# Design review: a minibinder for a Hyphomicrobiales gene transfer agent family protein

The target is a gene transfer agent family protein from Hyphomicrobiales.

Target sequence: MADTSVSRFFGDAQRTLCLTPPMILELEKQTGAGIGSLFRRMLAGEFHHGDMVQTIRLALIGGGATPKDAASLTATYATERPIGEVYPLAVEILDALYSGTPAEKFDVDKLRADIAEAFESGAE

Starting binder sequence: HRQLLLLVRIAGKFDRAAEEFSGDPEVSRARREADRAAGRLAYRLMRDTVRMARAGGGEARRIARSLRRAAREVEAFLLRTLDFVAEAMRR

This is the structural model for those sequences.
């Protein structure tokens, strides 16, 4: 899978989620926003509920799920769930699209450094 | 938006750690809790940033202090969970 894919436990199994080029075009159609505008409003807290759900659904399809399965999974595990529970995944998918996903094994020292970095600017 | 994105990435890394240790139920539970905690803080960071921008003044400072306290709690939890996972790896 391309370096913009995300491996994530979603629902009842580990899934590959990837906004492939056809899925980006469909996401723009479904949300009415260009991909840059969509990411910006997602981070700014100005997104529509559908922005979040469609990002996940279309990424499931891009990762290999059938359209029927992607619709079923998002209906069960995203659409009616608390927004705060679902939002981080939608952001992760879009972030991977913009920044790439490093192909690296789990590394305790690296993750400790990542945690230190994430909370460093918020310590004040 | 940097902290928000870093938190989302950390959550994903904890999720993928569970894949590596799928045979250990305690490790799987711990990584899910860490994943959820990091993700929830990312959402709260987004929400509280909007609230602070709209509130201004003393209210904004109050929101910032509450967020900082919550962030310290989440940071401590993530580090404890990472230590637990690291110990499991050595077995």
């Amino acid at each position: 899978m391309a370096d913009t894919s995300v491996s994530r436990f979603f629902g009842d199994a580990q899934r590959t989620l990837c906004l492939t080029p056809p899925m980006i075009l469909e996401l723009e159609k479904q949300t009415g926003a260009g991909i840059g505008s969509l990411f910006r409003r997602m981070l700014a807290g100005e997104f529509h509920h559908g922005d979040m759900v469609q990002t996940i659904r279309l990424a499931l399809i891009g990762g290999g799920a059938t359209p029927k399965d992607a619709a079923s999974l998002t209906a069960t595990y995203a659409t009616e769930r608390p927004i705060g529970e679902v939002y981080p995944l939608a952001v992760e998918i879009l972030d991977a699209l913009y920044s790439g996903t490093p192909a690296e094994k789990f590394d305790v020292d690296k993750l400790r450094a990542d945690i230190a970095e994430a909370f460093e600017s918020g310590a004040e | 938006h940097r902290q928000l994105l870093l938190l989302v990435r950390i959550a994903g890394k904890f999720d993928r750690a569970a894949e590596e240790f799928s045979g250990d139920p305690e490790v799987s539970r711990a990584r899910r809790e860490a994943d959820r905690a990091a993700g929830r803080l990312a959402y709260r960071l987004m929400r509280d940033t909007v609230r602070m921008a709209r509130a201004g003044g003393g209210e904004a400072r109050r929101i910032a202090r509450s967020l900082r306290r919550a962030a310290r709690e989440v940071e401590a939890f993530l580090l404890r969970t990472l230590d637990f996972v690291a110990e499991a790896m050595r077995r």

All structures and binding effects described here are computed predictions, not measurements.

## Contacts around target L43, F106 and A118

The first mutant swaps H1→L at the binder's N-terminus, where the histidine rests against target L43. The swap is predicted to impair binding, so the starting design remains the parent. Leucine reaches the same L43 and finds no other partner. Two leucines would seem a natural match, and the contacts do not explain why histidine fares better.

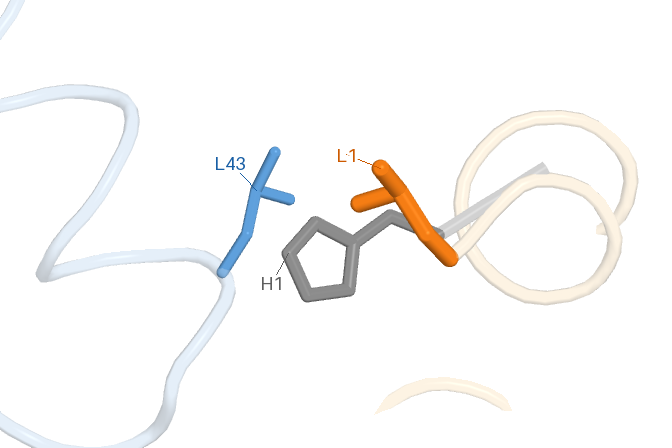
The H1→L swap beside target L43, with the old side chain in gray, the new one in orange and target residues in blue. Each close-up shows one of several predicted models, with close polar atoms joined by dashes; some don't hold up in repeat predictions, and the text doesn't count them.

In the binder's third helix, V85→I changes a residue that touches F106, on a target loop. Predicted affinity increases, and this mutant becomes the parent. I85 keeps the contact with F106. Isoleucine is branched at the β-carbon like valine but is one carbon larger, so it probably fills the space beside the aromatic ring more completely.

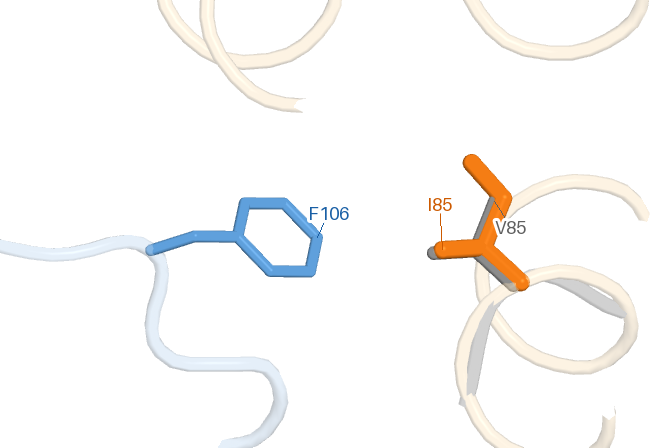
The V85→I swap with target F106.

L6→Y falls in the binder's first helix, where the leucine lies against E117 and A118 of the target's C-terminal helix. Predicted binding is reduced, and L6 stays. The tyrosine keeps those neighbors and adds a hydrogen bond to E117, while binder R2 loses its salt bridge to that glutamate. The long, flat ring may fit this surface less well than leucine, and the new hydrogen bond evidently does not compensate.

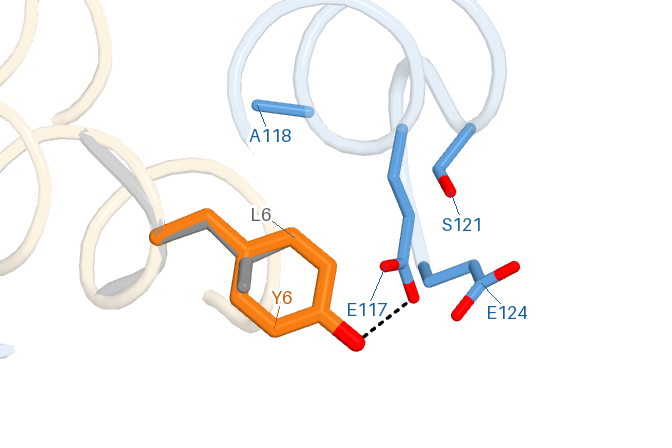
The L6→Y swap with target E117, A118, S121 and E124.

Nearby, L4→A shortens a binder side chain that leans on target L43. Predicted affinity decreases sharply, and the swap is dropped. Alanine makes no lasting contact with the target. Binder L5 now meets target F39 and L43, and binder V8 meets P88, but farther along the helix R16 loses its hold on target S7. Removing the leucine's bulk seems to let the first helix settle differently, with effects well beyond the changed position.

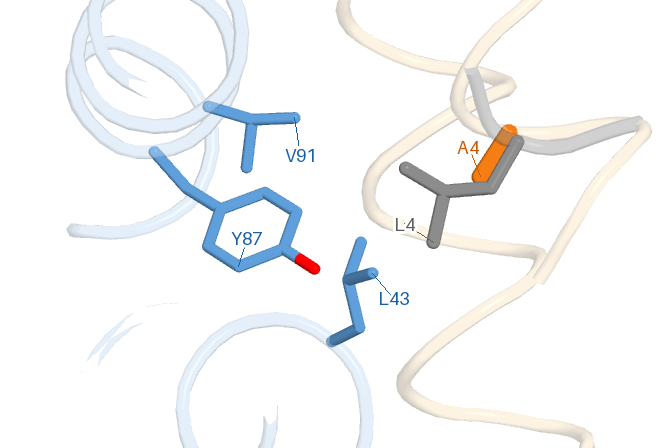
The L4→A swap with target L43, Y87 and V91.

## The target helix bearing Y87 and E92

A42→Q sits in the binder's second helix, where the alanine only grazes target Y87. This swap is predicted to impair binding severely, so the parent keeps A42. The glutamine presses against target P88. Elsewhere, binder K13 gains a salt bridge to E104, V74 reaches F119 and L82 reaches F106, while R16 separates from both S7 and E92. Such scattered changes suggest that a longer polar side chain has too little room here and shifts the whole binder.

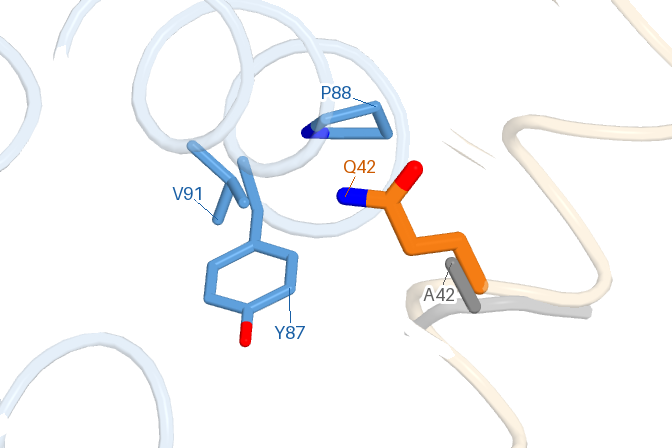
The A42→Q swap with target Y87, P88 and V91.

The adjacent binder residue, Y43, lies across target I83, G84 and Y87, and the next mutant makes the swap Y43→N. Predicted binding is greatly reduced, and Y43 is retained. The mutant cannot be placed on the target with confidence, so its contacts are unknown. A likely reason is that the broad ring covers the flat surface at G84 and its nonpolar neighbors, which a short, polar asparagine cannot do.

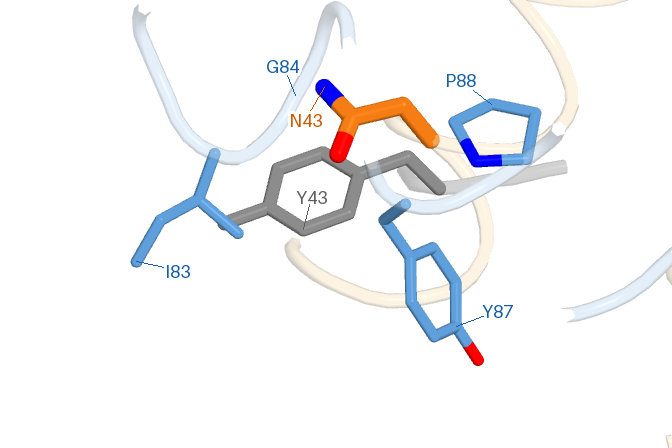
The Y43→N swap with target I83, G84, Y87 and P88.

Back in the binder's first helix, G12→D adds a side chain where glycine has only glancing contact with target R8 and E92. Predicted affinity decreases, and the parent is unchanged. The aspartate ends up against E92, bringing negative charges together, and binder R16 loses its salt bridge with E92 along with its contacts to S7. Charge repulsion and crowding are both plausible causes, and this mutant does not separate them.

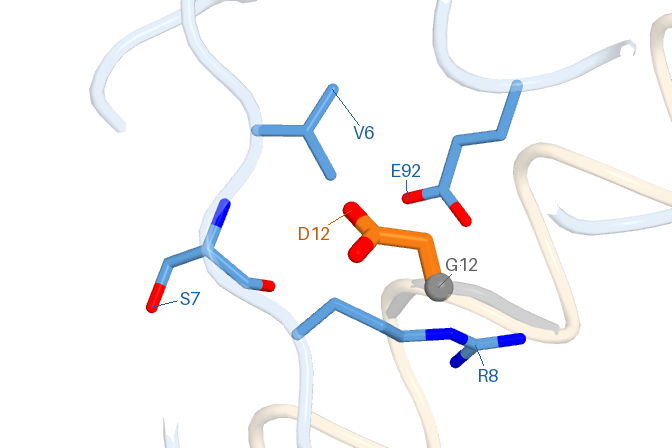
The G12→D swap with target V6, S7, R8 and E92.

## Polar contacts at target R112 and the N-terminal strand

D83→E lengthens an acidic residue in the binder's third helix that forms a salt bridge with target R112. Predicted binding is essentially unchanged, and D83 stays in the parent. Glutamate makes the same bridge, presumably because the flexible arginine can accommodate an acid of either length.

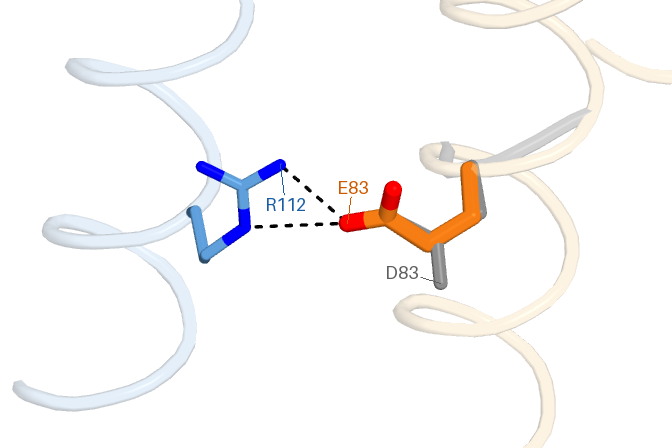
The D83→E swap with target R112.

Binder E19, in the first helix, hydrogen-bonds to target S7 and Q14 and rests against the latter. With the swap E19→Q, predicted affinity stays about level, so the mutant is not carried forward. Glutamine still touches Q14 but makes neither hydrogen bond, and at the far end of the helix binder R2 picks up one to target S121. The E19 bonds may be worth little, as is common where water competes for polar groups.

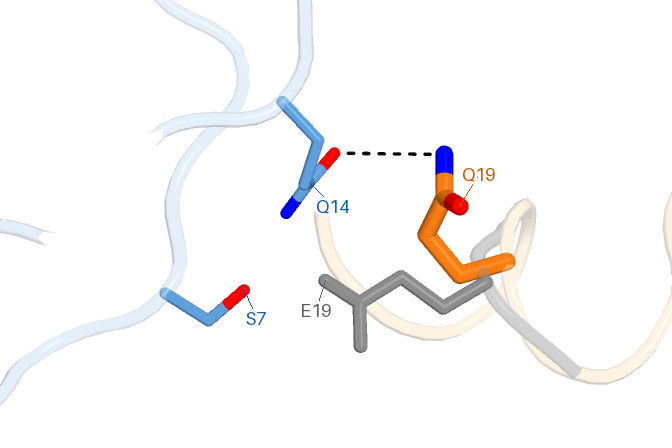
The E19→Q swap with target S7 and Q14.

R16→Y replaces a binder arginine that lies along target S7, hydrogen-bonds to its backbone and forms a salt bridge with E92. The swap is predicted to impair binding and is set aside. Tyrosine makes none of those contacts and merely brushes target K105 and F106, while binder E19 loses its hydrogen bond to S7. Arginine's reach and positive charge appear to let it engage the target's strand and helix at once, which a rigid, neutral ring does not reproduce.

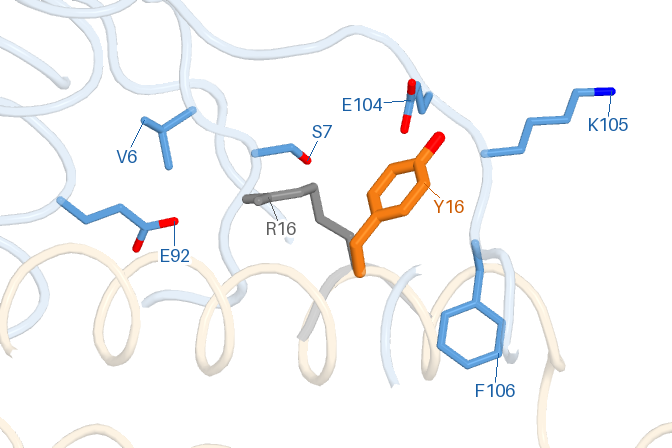
The R16→Y swap with target V6, S7, E92, E104, K105 and F106.

Next to it, D15→K reverses a charge on the binder. The aspartate sits against target R8 in a salt bridge and hydrogen-bonds to Q14 and the backbone of F9. Predicted affinity decreases steeply, and the parent keeps D15. Lysine lies against S7 and R8 and bonds to the S7 backbone, while binder R16 and E19 lose their own links to S7. New contacts from binder L4 to Y87, L5 to F39 and V74 to F119 do not offset this. Lysine cannot accept hydrogen bonds as aspartate does, and it puts a positive charge beside R8, so the polar network probably comes apart on both counts.

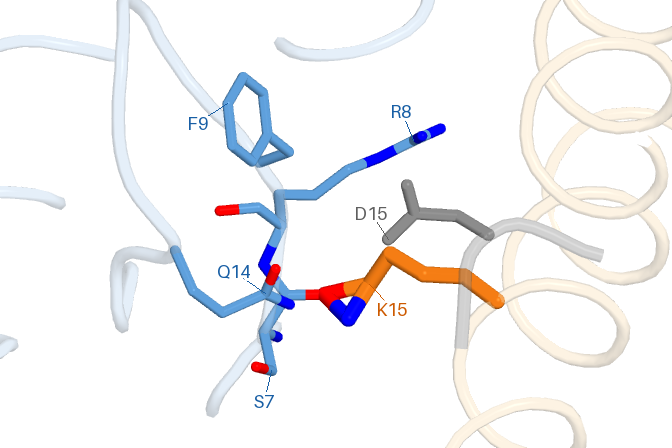
The D15→K swap with target S7, R8, F9 and Q14.

## The target's C-terminal helix and the rim at R8

L6→I returns to the binder leucine that contacts target E117 and A118. Predicted binding is strongly reduced, and leucine again stays. Isoleucine touches A118 but no longer E117, and far away binder M89 loses contact with target V108. The two side chains have the same size, but isoleucine branches closer to the backbone and is somewhat less favorable in a helix. Together with L6→Y, this suggests that the site selects for leucine's particular shape.

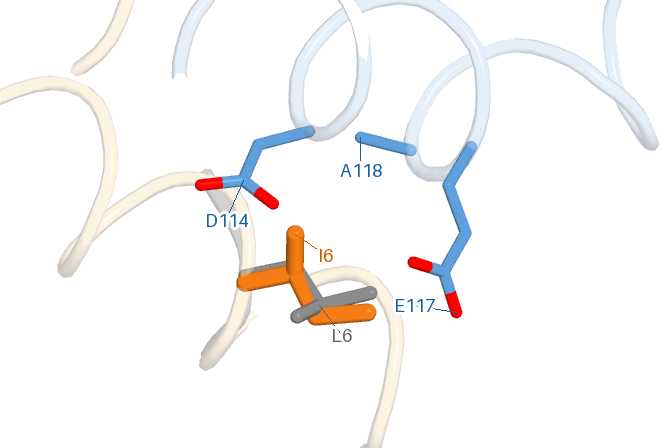
The L6→I swap with target D114, E117 and A118.

At the start of the binder's first helix, R2→I changes the residue that forms a salt bridge with target E117. The swap is predicted to have little effect on binding, and R2 remains. Isoleucine finds no consistent partner on the target, and the hydrogen bond from binder E19 to S7 also disappears. The R2 bridge therefore seems dispensable, which makes its loss an unlikely explanation for the L6→Y result.

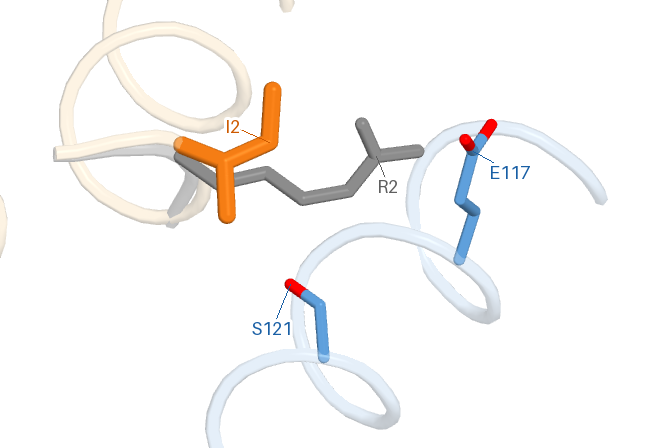
The R2→I swap with target E117 and S121.

L82→W enlarges a residue in the binder's third helix that nestles among target V108, L111 and R112. Predicted affinity decreases, so the swap is not kept. Tryptophan retains these neighbors and hydrogen-bonds to the V108 backbone, and binder L78 gains contact with I115. However, binder I10 parts from L111, R16 no longer lies against S7, and the salt bridge from D83 to R112 breaks. The indole is probably too large for the space and wedges neighboring contacts apart.

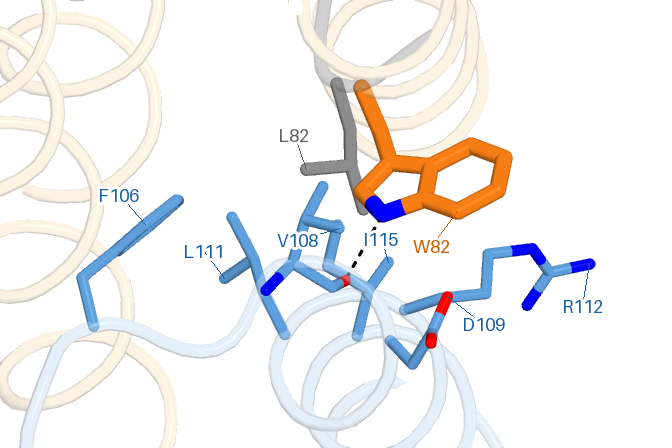
The L82→W swap with target F106, V108, D109, L111, R112 and I115.

In the binder's second helix, D35→T replaces an aspartate that forms a salt bridge with target R8. This swap is predicted to improve binding, and the mutant becomes the parent, now carrying both I85 and T35. Threonine only skims R8, so the contacts offer no direct explanation. One possibility is that, with binder D15 already beside R8, a second acid costs more in lost hydration or mutual repulsion than its bridge returns.

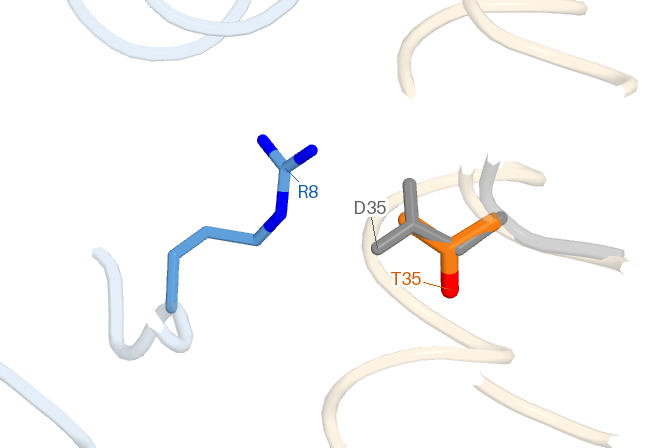
The D35→T swap with target R8.

A71→E places a charge in the binder's third helix, where the alanine touches target F119. Predicted binding is about the same, and the parent retains A71. Glutamate also contacts F119, while binder M46 loses touch with target F47. The position may be open enough for the side chain's carbons to meet the ring while its carboxylate stays in water.

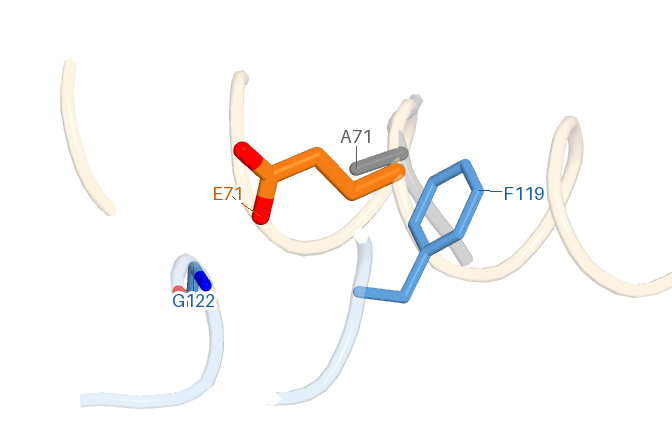
The A71→E swap with target F119 and G122.

Two turns along that helix, binder L78 also lies against target F119. The swap L78→F is predicted to impair binding, and L78 stays. Phenylalanine contacts I115 as well as F119, and binder K13 gains a salt bridge to E104, but binder M46 pulls away from target A44. As at position 82, an aromatic ring may fit less comfortably than leucine and disturb the surrounding helices, even though it reaches more of the target.

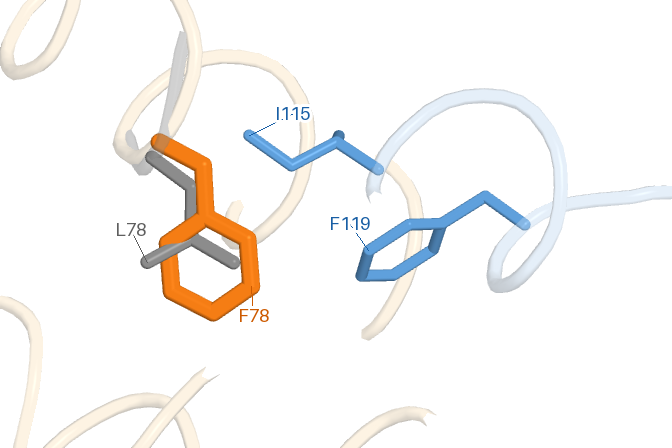
The L78→F swap with target I115 and F119.

R72→L alters a residue in the binder's third helix that has no persistent contact with the target. Predicted affinity hardly moves, and the parent keeps R72. Leucine does not engage the target either, consistent with a position outside the interface.

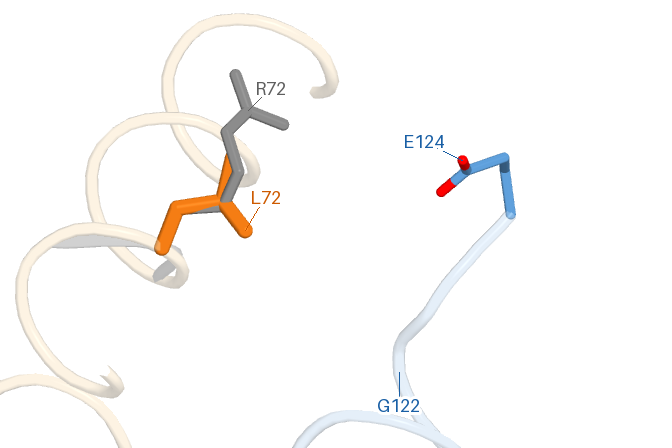
The R72→L swap with target G122 and E124.

## What this target wants from a binder

The best design overall is the starting binder with V85→I and D35→T. Its predicted binding is improved over the start, and its interface is modelled with confidence.

Final binder sequence: HRQLLLLVRIAGKFDRAAEEFSGDPEVSRARREATRAAGRLAYRLMRDTVRMARAGGGEARRIARSLRRAAREVEAFLLRTLDFIAEAMRR

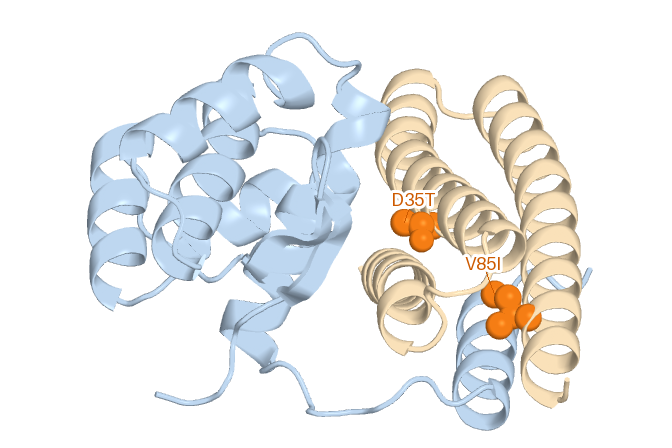
The whole final complex, with the target in pale blue, the binder in pale orange and the side chains that differ from the start as orange spheres.

The predictions favor closely fitted aliphatic side chains along the target's nonpolar stretch from F106 to F119. Leucine is preferred at binder positions 6, 78 and 82, and isoleucine over valine at 85. Binder L7, I10, F14, L79 and M89 also line this surface, though no swap tests them. Aromatic replacements at 6, 78 and 82 all reduce predicted binding despite adding contacts, and even isoleucine is a poor substitute at 6.

Around target L43 and Y87, the predictions favor a leucine-sized side chain at binder position 4, a small one at 42 and the tyrosine ring at 43. Histidine is preferred to leucine at position 1, for reasons that remain unclear.

At the target's N-terminal strand, the favored pair is an acid at binder position 15, facing R8, F9 and Q14, and an arginine at 16, spanning S7 and E92. R16 loses contact with S7 in many of the mutants with lower predicted affinity, so that contact is a useful sign of a well-seated binder. The predictions argue against lysine at 15 and against an acid at 12, next to target E92.

Other charged contacts appear to matter less. Binder positions 2, 19, 71, 72 and 83 tolerate the swaps tried, and neutral threonine is favored over a salt-bridging aspartate at 35. Overall, the predictions favor side chains that fit without displacing their neighbors, and they give little reward for extra bulk or an additional polar bond alone.